Side-chain changes in a minibinder for an HxlR-family regulator

The starting design was a 74-residue minibinder with three helices, set against an HxlR-family transcriptional regulator from Gammaproteobacteria. All structures here were generated by a model, and the effects on binding were predicted from them rather than measured.

Target sequence: MKKPSERLSKNNETGDCQVRDALLIIGGKWKNMIMHALTIQPYLRFNQLKVNIPDISQKMLTQQLRELERDGLVNRKAYAEIPPRVEYSVTKLGLTLTPVYQVINQWQLLHMSEVIKSREDFDDSKS

Starting binder sequence: SEAEERALRDFERAAREYYQIKANPRSSKFERFWATWRYQTAWAAFLLEVPDEDFEEGLRIIDRTINREAARAR

The two are predicted to dock like this:
Amino acid sequence: MKKPSERLSKNNETGDCQVRDALLIIGGKWKNMIMHALTIQPYLRFNQLKVNIPDISQKMLTQQLRELERDGLVNRKAYAEIPPRVEYSVTKLGLTLTPVYQVINQWQLLHMSEVIKSREDFDDSKS
Amino acid sequence: SEAEERALRDFERAAREYYQIKANPRSSKFERFWATWRYQTAWAAFLLEVPDEDFEEGLRIIDRTINREAARAR
């Protein structure tokens, strides 16, 4: 059974779900970090990506990379070497998301302390 | 092409700045953020100018460029 995150709207030209489909593709904690890393270095192996993304598990990184590959945003290339070498890179389609991730990162840089403060105030008022 | 060559020169400049700021322990978080912004923008602009059939060569050009600029910044 397909997860809700894997199903995209077929009705995008009417404007009904414009942001929803994009958020299904780019949303979540990990995909921004993966795409960021792949626009700092042109080729990264799995373990190099894991080092660049604190706290991600091997299982989660595997799943996130598979989803990004399925959406055409990341390319995976396997070389028949000993030991085997697999490299990930951004695709041309993935590069079109660079400004989107940059604006999200900018908002975070400027405003996350305000969000954290609001959460703390809320949580303290409920104790 | 001329647009491609201009985009490459812009990327080389942004990469040089990026690695210089990265190597400087006194750089502020805002300096690092904006150097990263310009670097990634120039990266994307260059690769989007490269014809589809040359995209892998574009990535190799980026790899050589960043290795050179990282070494220079040390």

The binder's second helix supplied most of the interface, lying across the target's helical stretches H36 to I40 and K92 to L109. The following loop reached target K92, and the third helix covered the target loop from Q41 to Y43. Each round changed one binder residue in the template, meaning the best design so far.

The first round tried Q40V in the second helix, where glutamine hydrogen-bonded to target H36 and T39 and rested against T39 and I40. Once Q40V was introduced, the predicted interaction weakened sharply. Valine touched T39 but could not make those hydrogen bonds, a likely cause of the drop. Binder Y18 and W37 lost contacts too.

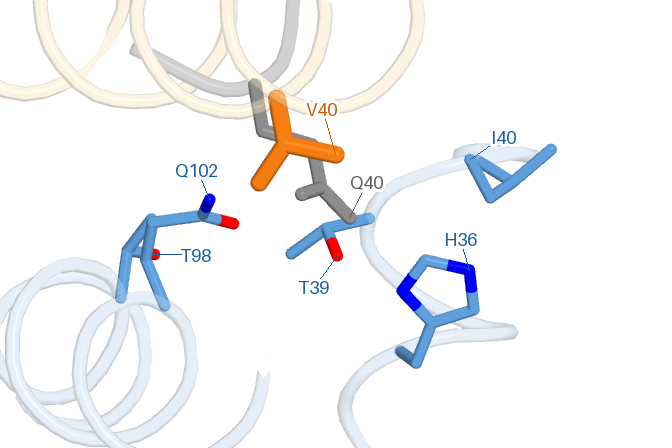
Q40V near target H36, T39 and I40, with the old side chain gray, the new one orange and target residues blue. Throughout, dashed lines are the polar contacts of just the one model drawn; the text goes by what most predictions agree on, which may be fewer bonds.

Next came W37E, a helical turn earlier. The tryptophan lay against target Q102 and Q106, with a backbone hydrogen bond to Q102. On this prediction, W37E made binding stronger, and it entered the template. Glutamate kept the Q102 contacts and added a hydrogen bond to Q106, suggesting that this polar patch preferred a hydrogen-bonding partner to a large ring. Elsewhere, binder W34 and A44 gained contacts while K29 and L59 lost some.

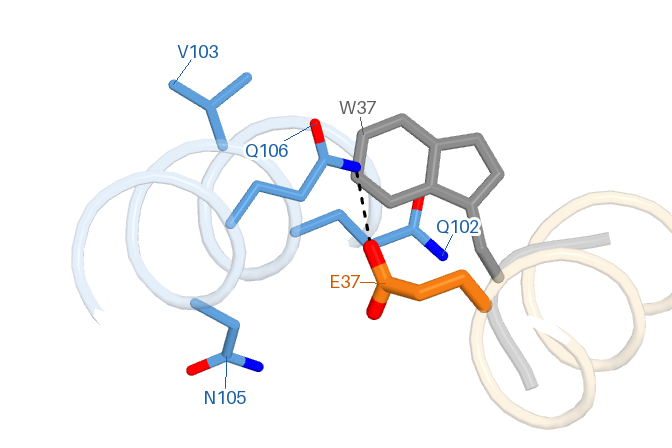
W37E beside target Q102, N105 and Q106.

Q40E replaced the amide that bonded to target H36 and T39 with a similarly shaped carboxylate. In the model, this variant looked like a worse binder than the template. Glutamate bonded to target H36 and Q102 but let go of T39 and I40. Unlike glutamine, its charged side chain cannot donate a hydrogen bond and is costly to bury, and either may have mattered.

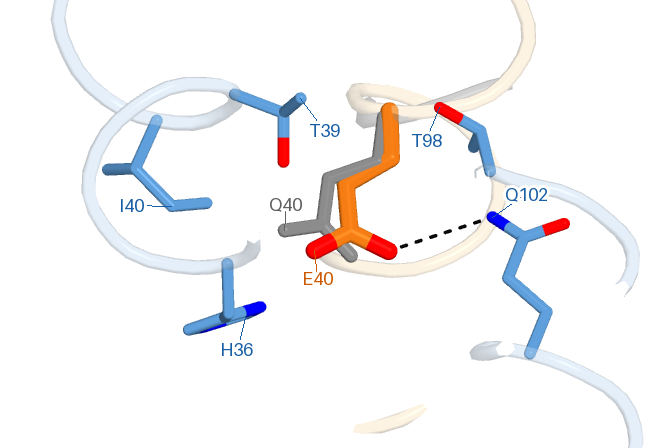
Q40E among target H36, T39, I40 and Q102.

In the third helix, L59M changed a leucine that leaned on target Y43. After L59M, the predicted affinity was about the same, so leucine stayed. Methionine reached target P42 as well as Y43, and binder Y19 gained a hydrogen bond to target Q41, but these additions brought no evident benefit.

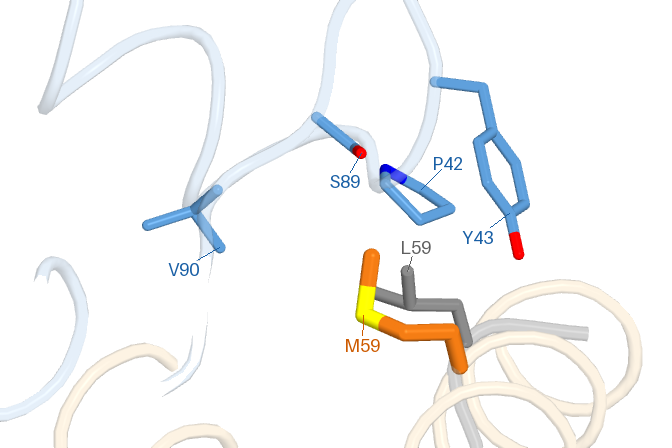
L59M next to target P42 and Y43.

E37H exchanged the glutamate that contacted target Q102 and hydrogen-bonded to Q106. With histidine in place, the modelled interaction weakened. The Q102 contacts survived, but the bond to Q106 disappeared. Tryptophan had also lacked that bond, which supported it as the source of glutamate's advantage.

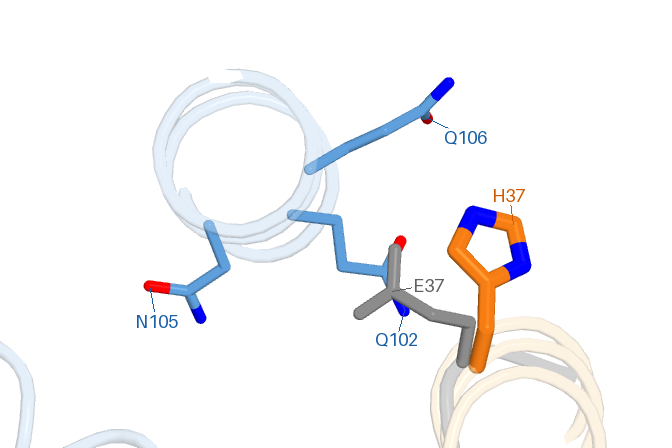
E37H with target Q102, N105 and Q106.

W43D put aspartate in place of a second-helix tryptophan that spread across target T39, I40, Q41 and P42. The prediction was for much weaker binding. Aspartate only grazed T39, and binder F30 and Q40 lost packing against target L109 and T39, respectively. A short, charged side chain probably could not stand in for a broad aromatic surface.

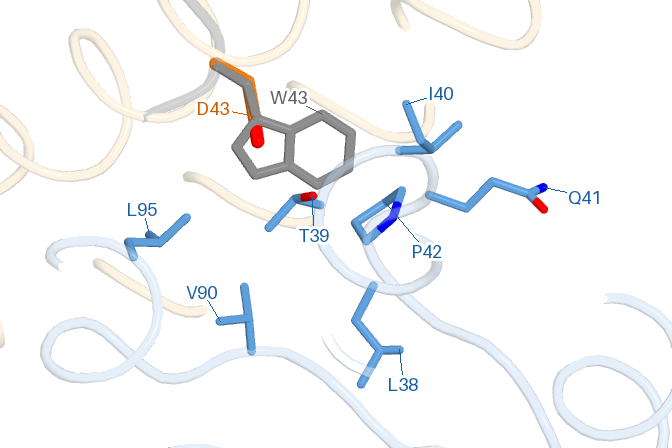
W43D alongside target L38 to P42 and L95.

In the binder's loop, D52E lengthened an aspartate that formed a salt bridge with target K92. The variant was predicted to bind neither better nor worse than the template and was not kept. Glutamate merely brushed K92, so the bridge may have been worth little, as is common for charge pairs exposed to water.

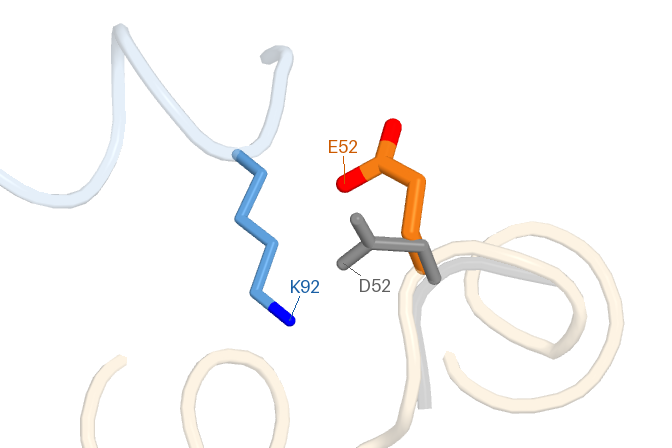
D52E beside target K92.

L59F placed an aromatic ring where the binder's leucine met target Y43. After this change, the computed affinity was lower. Phenylalanine touched target P42, Y43, S89 and V90, while Y43 gained a hydrogen bond with binder E56 and lost contact with binder D63. The contacts did not readily explain the result, though a rigid ring may have fitted less comfortably than leucine or methionine.

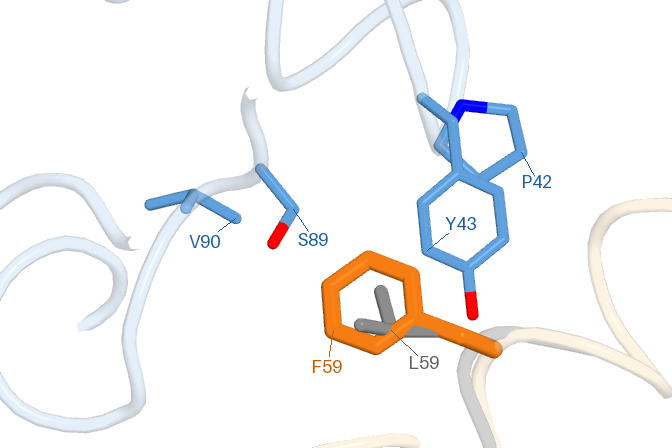
L59F among target P42, Y43, S89 and V90.

Q40P returned to the glutamine that bonded to target H36 and T39. Once proline was introduced, the predicted interaction became far weaker. Proline made only glancing contacts, and binder W34 parted from target Q106. Like valine and glutamate, it lacked the bond to T39, and its missing backbone amide hydrogen may also have disturbed the helix.

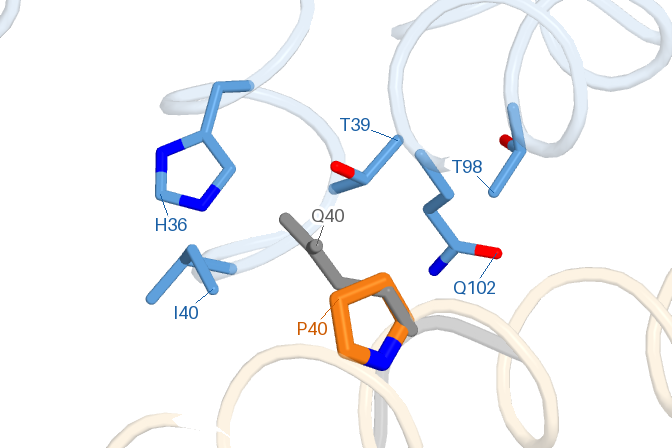
Q40P near target H36, T39, I40, T98 and Q102.

Near the end of the second helix, L48G removed a side chain that rested on target K92 and L95. On this prediction, L48G made little difference to binding, and the template stood. Glycine scarcely reached K92, and binder V50 lost its backbone hydrogen bond to that lysine. New contacts from binder D52, E56 and L59 may have compensated.

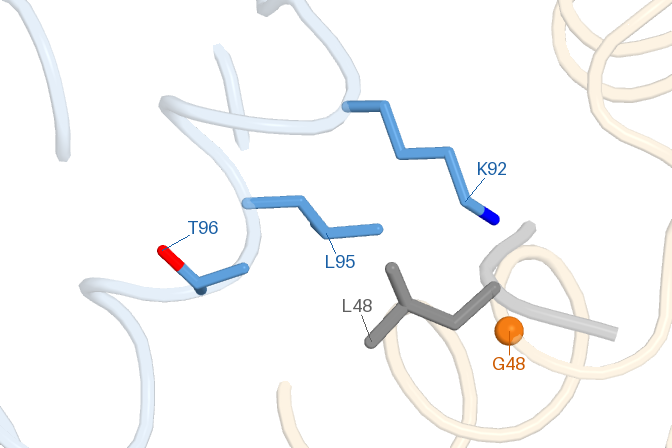
L48G with target K92, L95 and T96.

F55V shortened a third-helix phenylalanine that sat against target T91, K92 and L95. The modelled variant looked about as good a binder as the template and was not adopted. Valine retained only K92, but binder E56 formed a salt bridge with target K77 and binder L59 reached target P42, perhaps offsetting the loss.

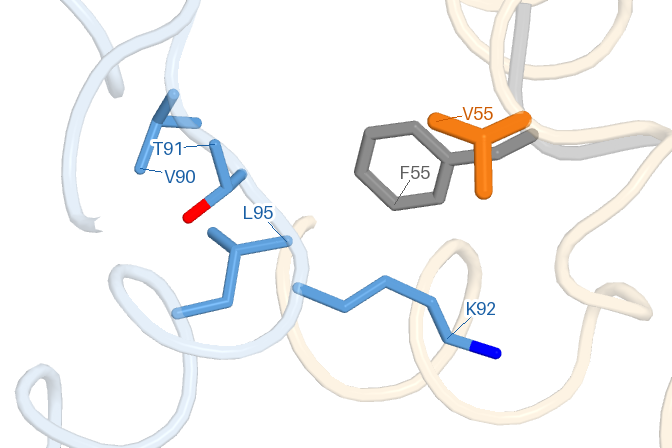
F55V beside target T91, K92 and L95.

F55Y added a hydroxyl to the same ring, which still lay against target T91, K92 and L95. After F55Y, the predicted affinity was higher, and the change joined W37E in the template. Tyrosine stayed against K92 and L95 and hydrogen-bonded to the backbone of target V90. Neither the phenylalanine nor the valine side chain could make that bond, so it was the likely source of the gain.

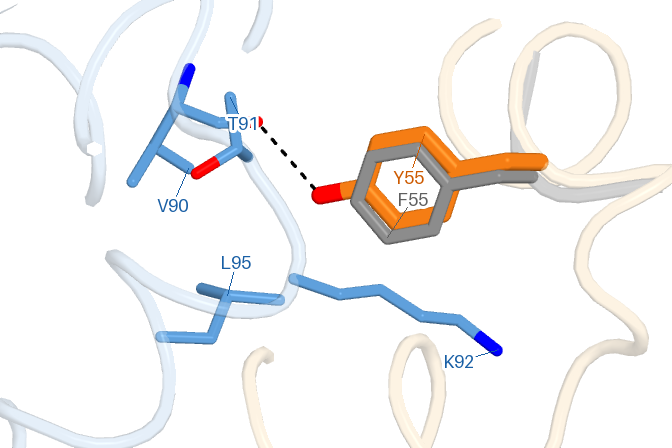
F55Y near target V90, K92 and L95.

In the second helix, T41S removed a methyl group from a threonine that hydrogen-bonded to target Q102. With serine introduced, the computed interaction persisted essentially unaltered, and threonine was retained. Serine made the same bond, suggesting that the methyl contributed little.

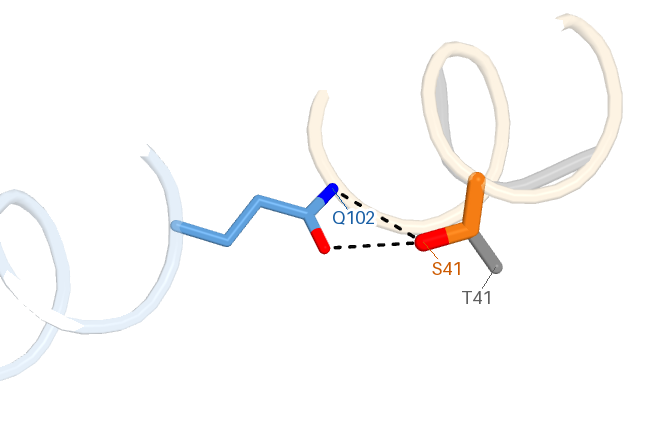
T41S next to target Q102.

W43F substituted a smaller ring for the tryptophan covering target T39 to P42. The prediction was for stronger binding, and W43F was carried forward. Phenylalanine gave up I40 but held T39, Q41 and P42 and reached target L95, while binder D63 gained a hydrogen bond to target Y43. The compact ring probably sat better between the target's loop and helix while preserving the nonpolar coverage that aspartate had lost.

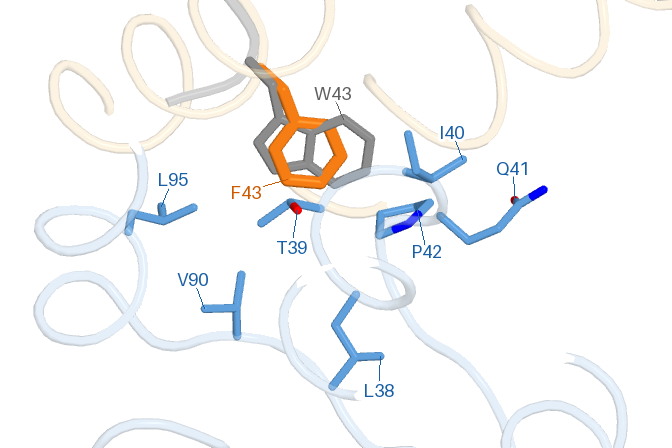
W43F among target T39 to P42 and L95.

E56K reversed a charge in the third helix. In this template, the glutamate formed a salt bridge with target K77 and a hydrogen bond with Y79, but also sat near the target's negative E87. The variant was predicted to be neither a better nor a worse binder, so glutamate remained. Lysine lost those bonds and lay near the positive K77. Relief of the repulsion from E87 may have helped, but the contacts did not fully explain the tolerance.

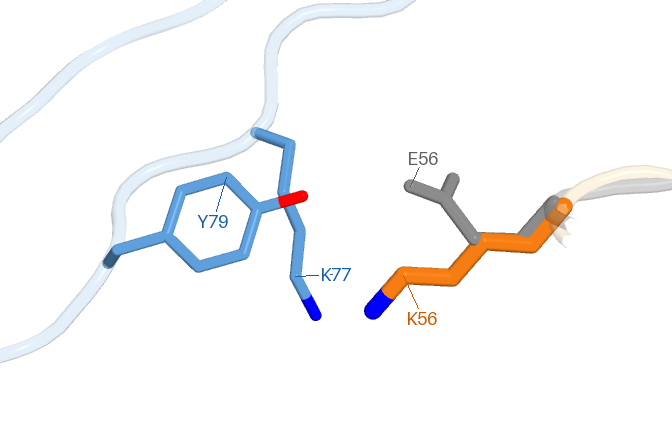
E56K with target K77 and Y79.

L47Y enlarged a second-helix leucine that nestled against target L95. After L47Y, the expected affinity was far lower. Tyrosine still touched L95, but binder Y55 lost its bond to target V90 and its contact with K92, and binder A44 left target T98. The bulkier ring seemed to have displaced its neighbours.

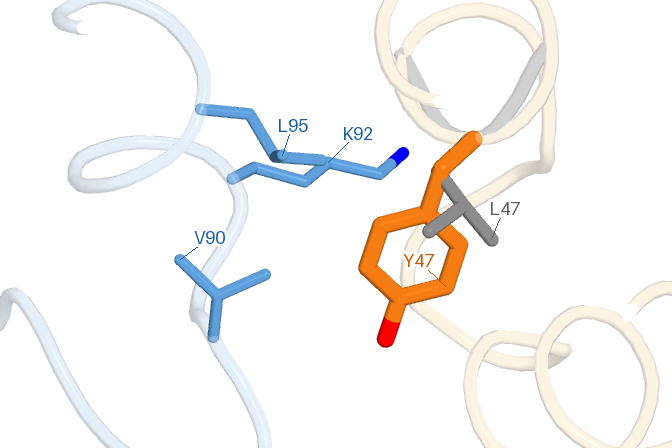
L47Y beside target V90, K92 and L95.

F43V replaced the ring spanning target T39, Q41, P42 and L95 with a small branched side chain. Once valine was introduced, the modelled interaction weakened. It hardly reached T39, and binder Q40 lost its packing there, as it had with aspartate at position 43. Nonpolar character was apparently insufficient without the reach of a ring.

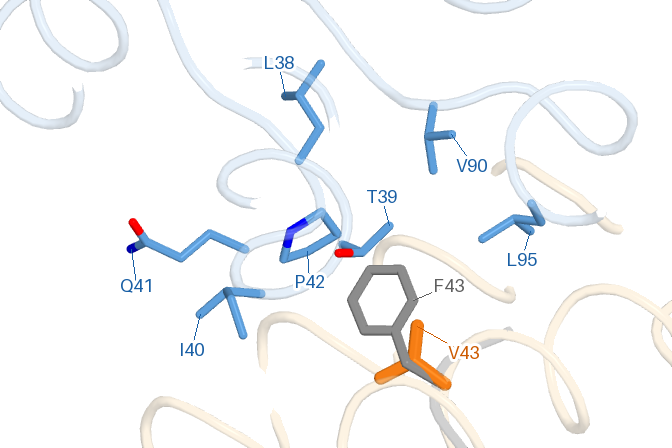
F43V near target T39, Q41, P42 and L95.

The best design overall was W37E+W43F+F55Y. It was predicted to bind far better than the starting design, and its interface was modelled with confidence.

Final binder sequence: SEAEERALRDFERAAREYYQIKANPRSSKFERFWATERYQTAFAAFLLEVPDEDYEEGLRIIDRTINREAARAR

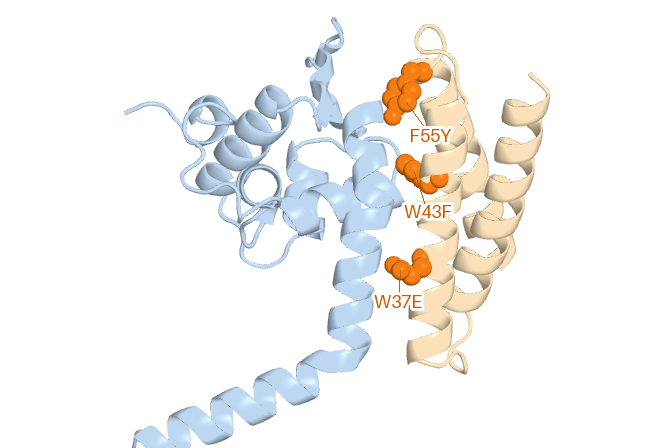
The whole final complex, with the target pale blue, the binder pale orange and the side chains of W37E+W43F+F55Y as orange spheres.

Against this target, the predictions favored a snug nonpolar centre with well-placed hydrogen bonds around it. On the binder, that meant glutamine at 40 for target H36 and T39, glutamate at 37 for target Q102 and Q106, phenylalanine at 43 between target P42 and L95, leucine at 47 against L95, and tyrosine at 55 for the backbone of target V90. Binder positions 41, 48, 52 and 56 tolerated the changes tried, and 59 accepted leucine or methionine. The predictions argued against replacing the glutamine at 40, giving up the Q106 bond at 37, putting a short side chain at 43, or adding aromatic bulk at 47 or 59, even where it touched more of the target.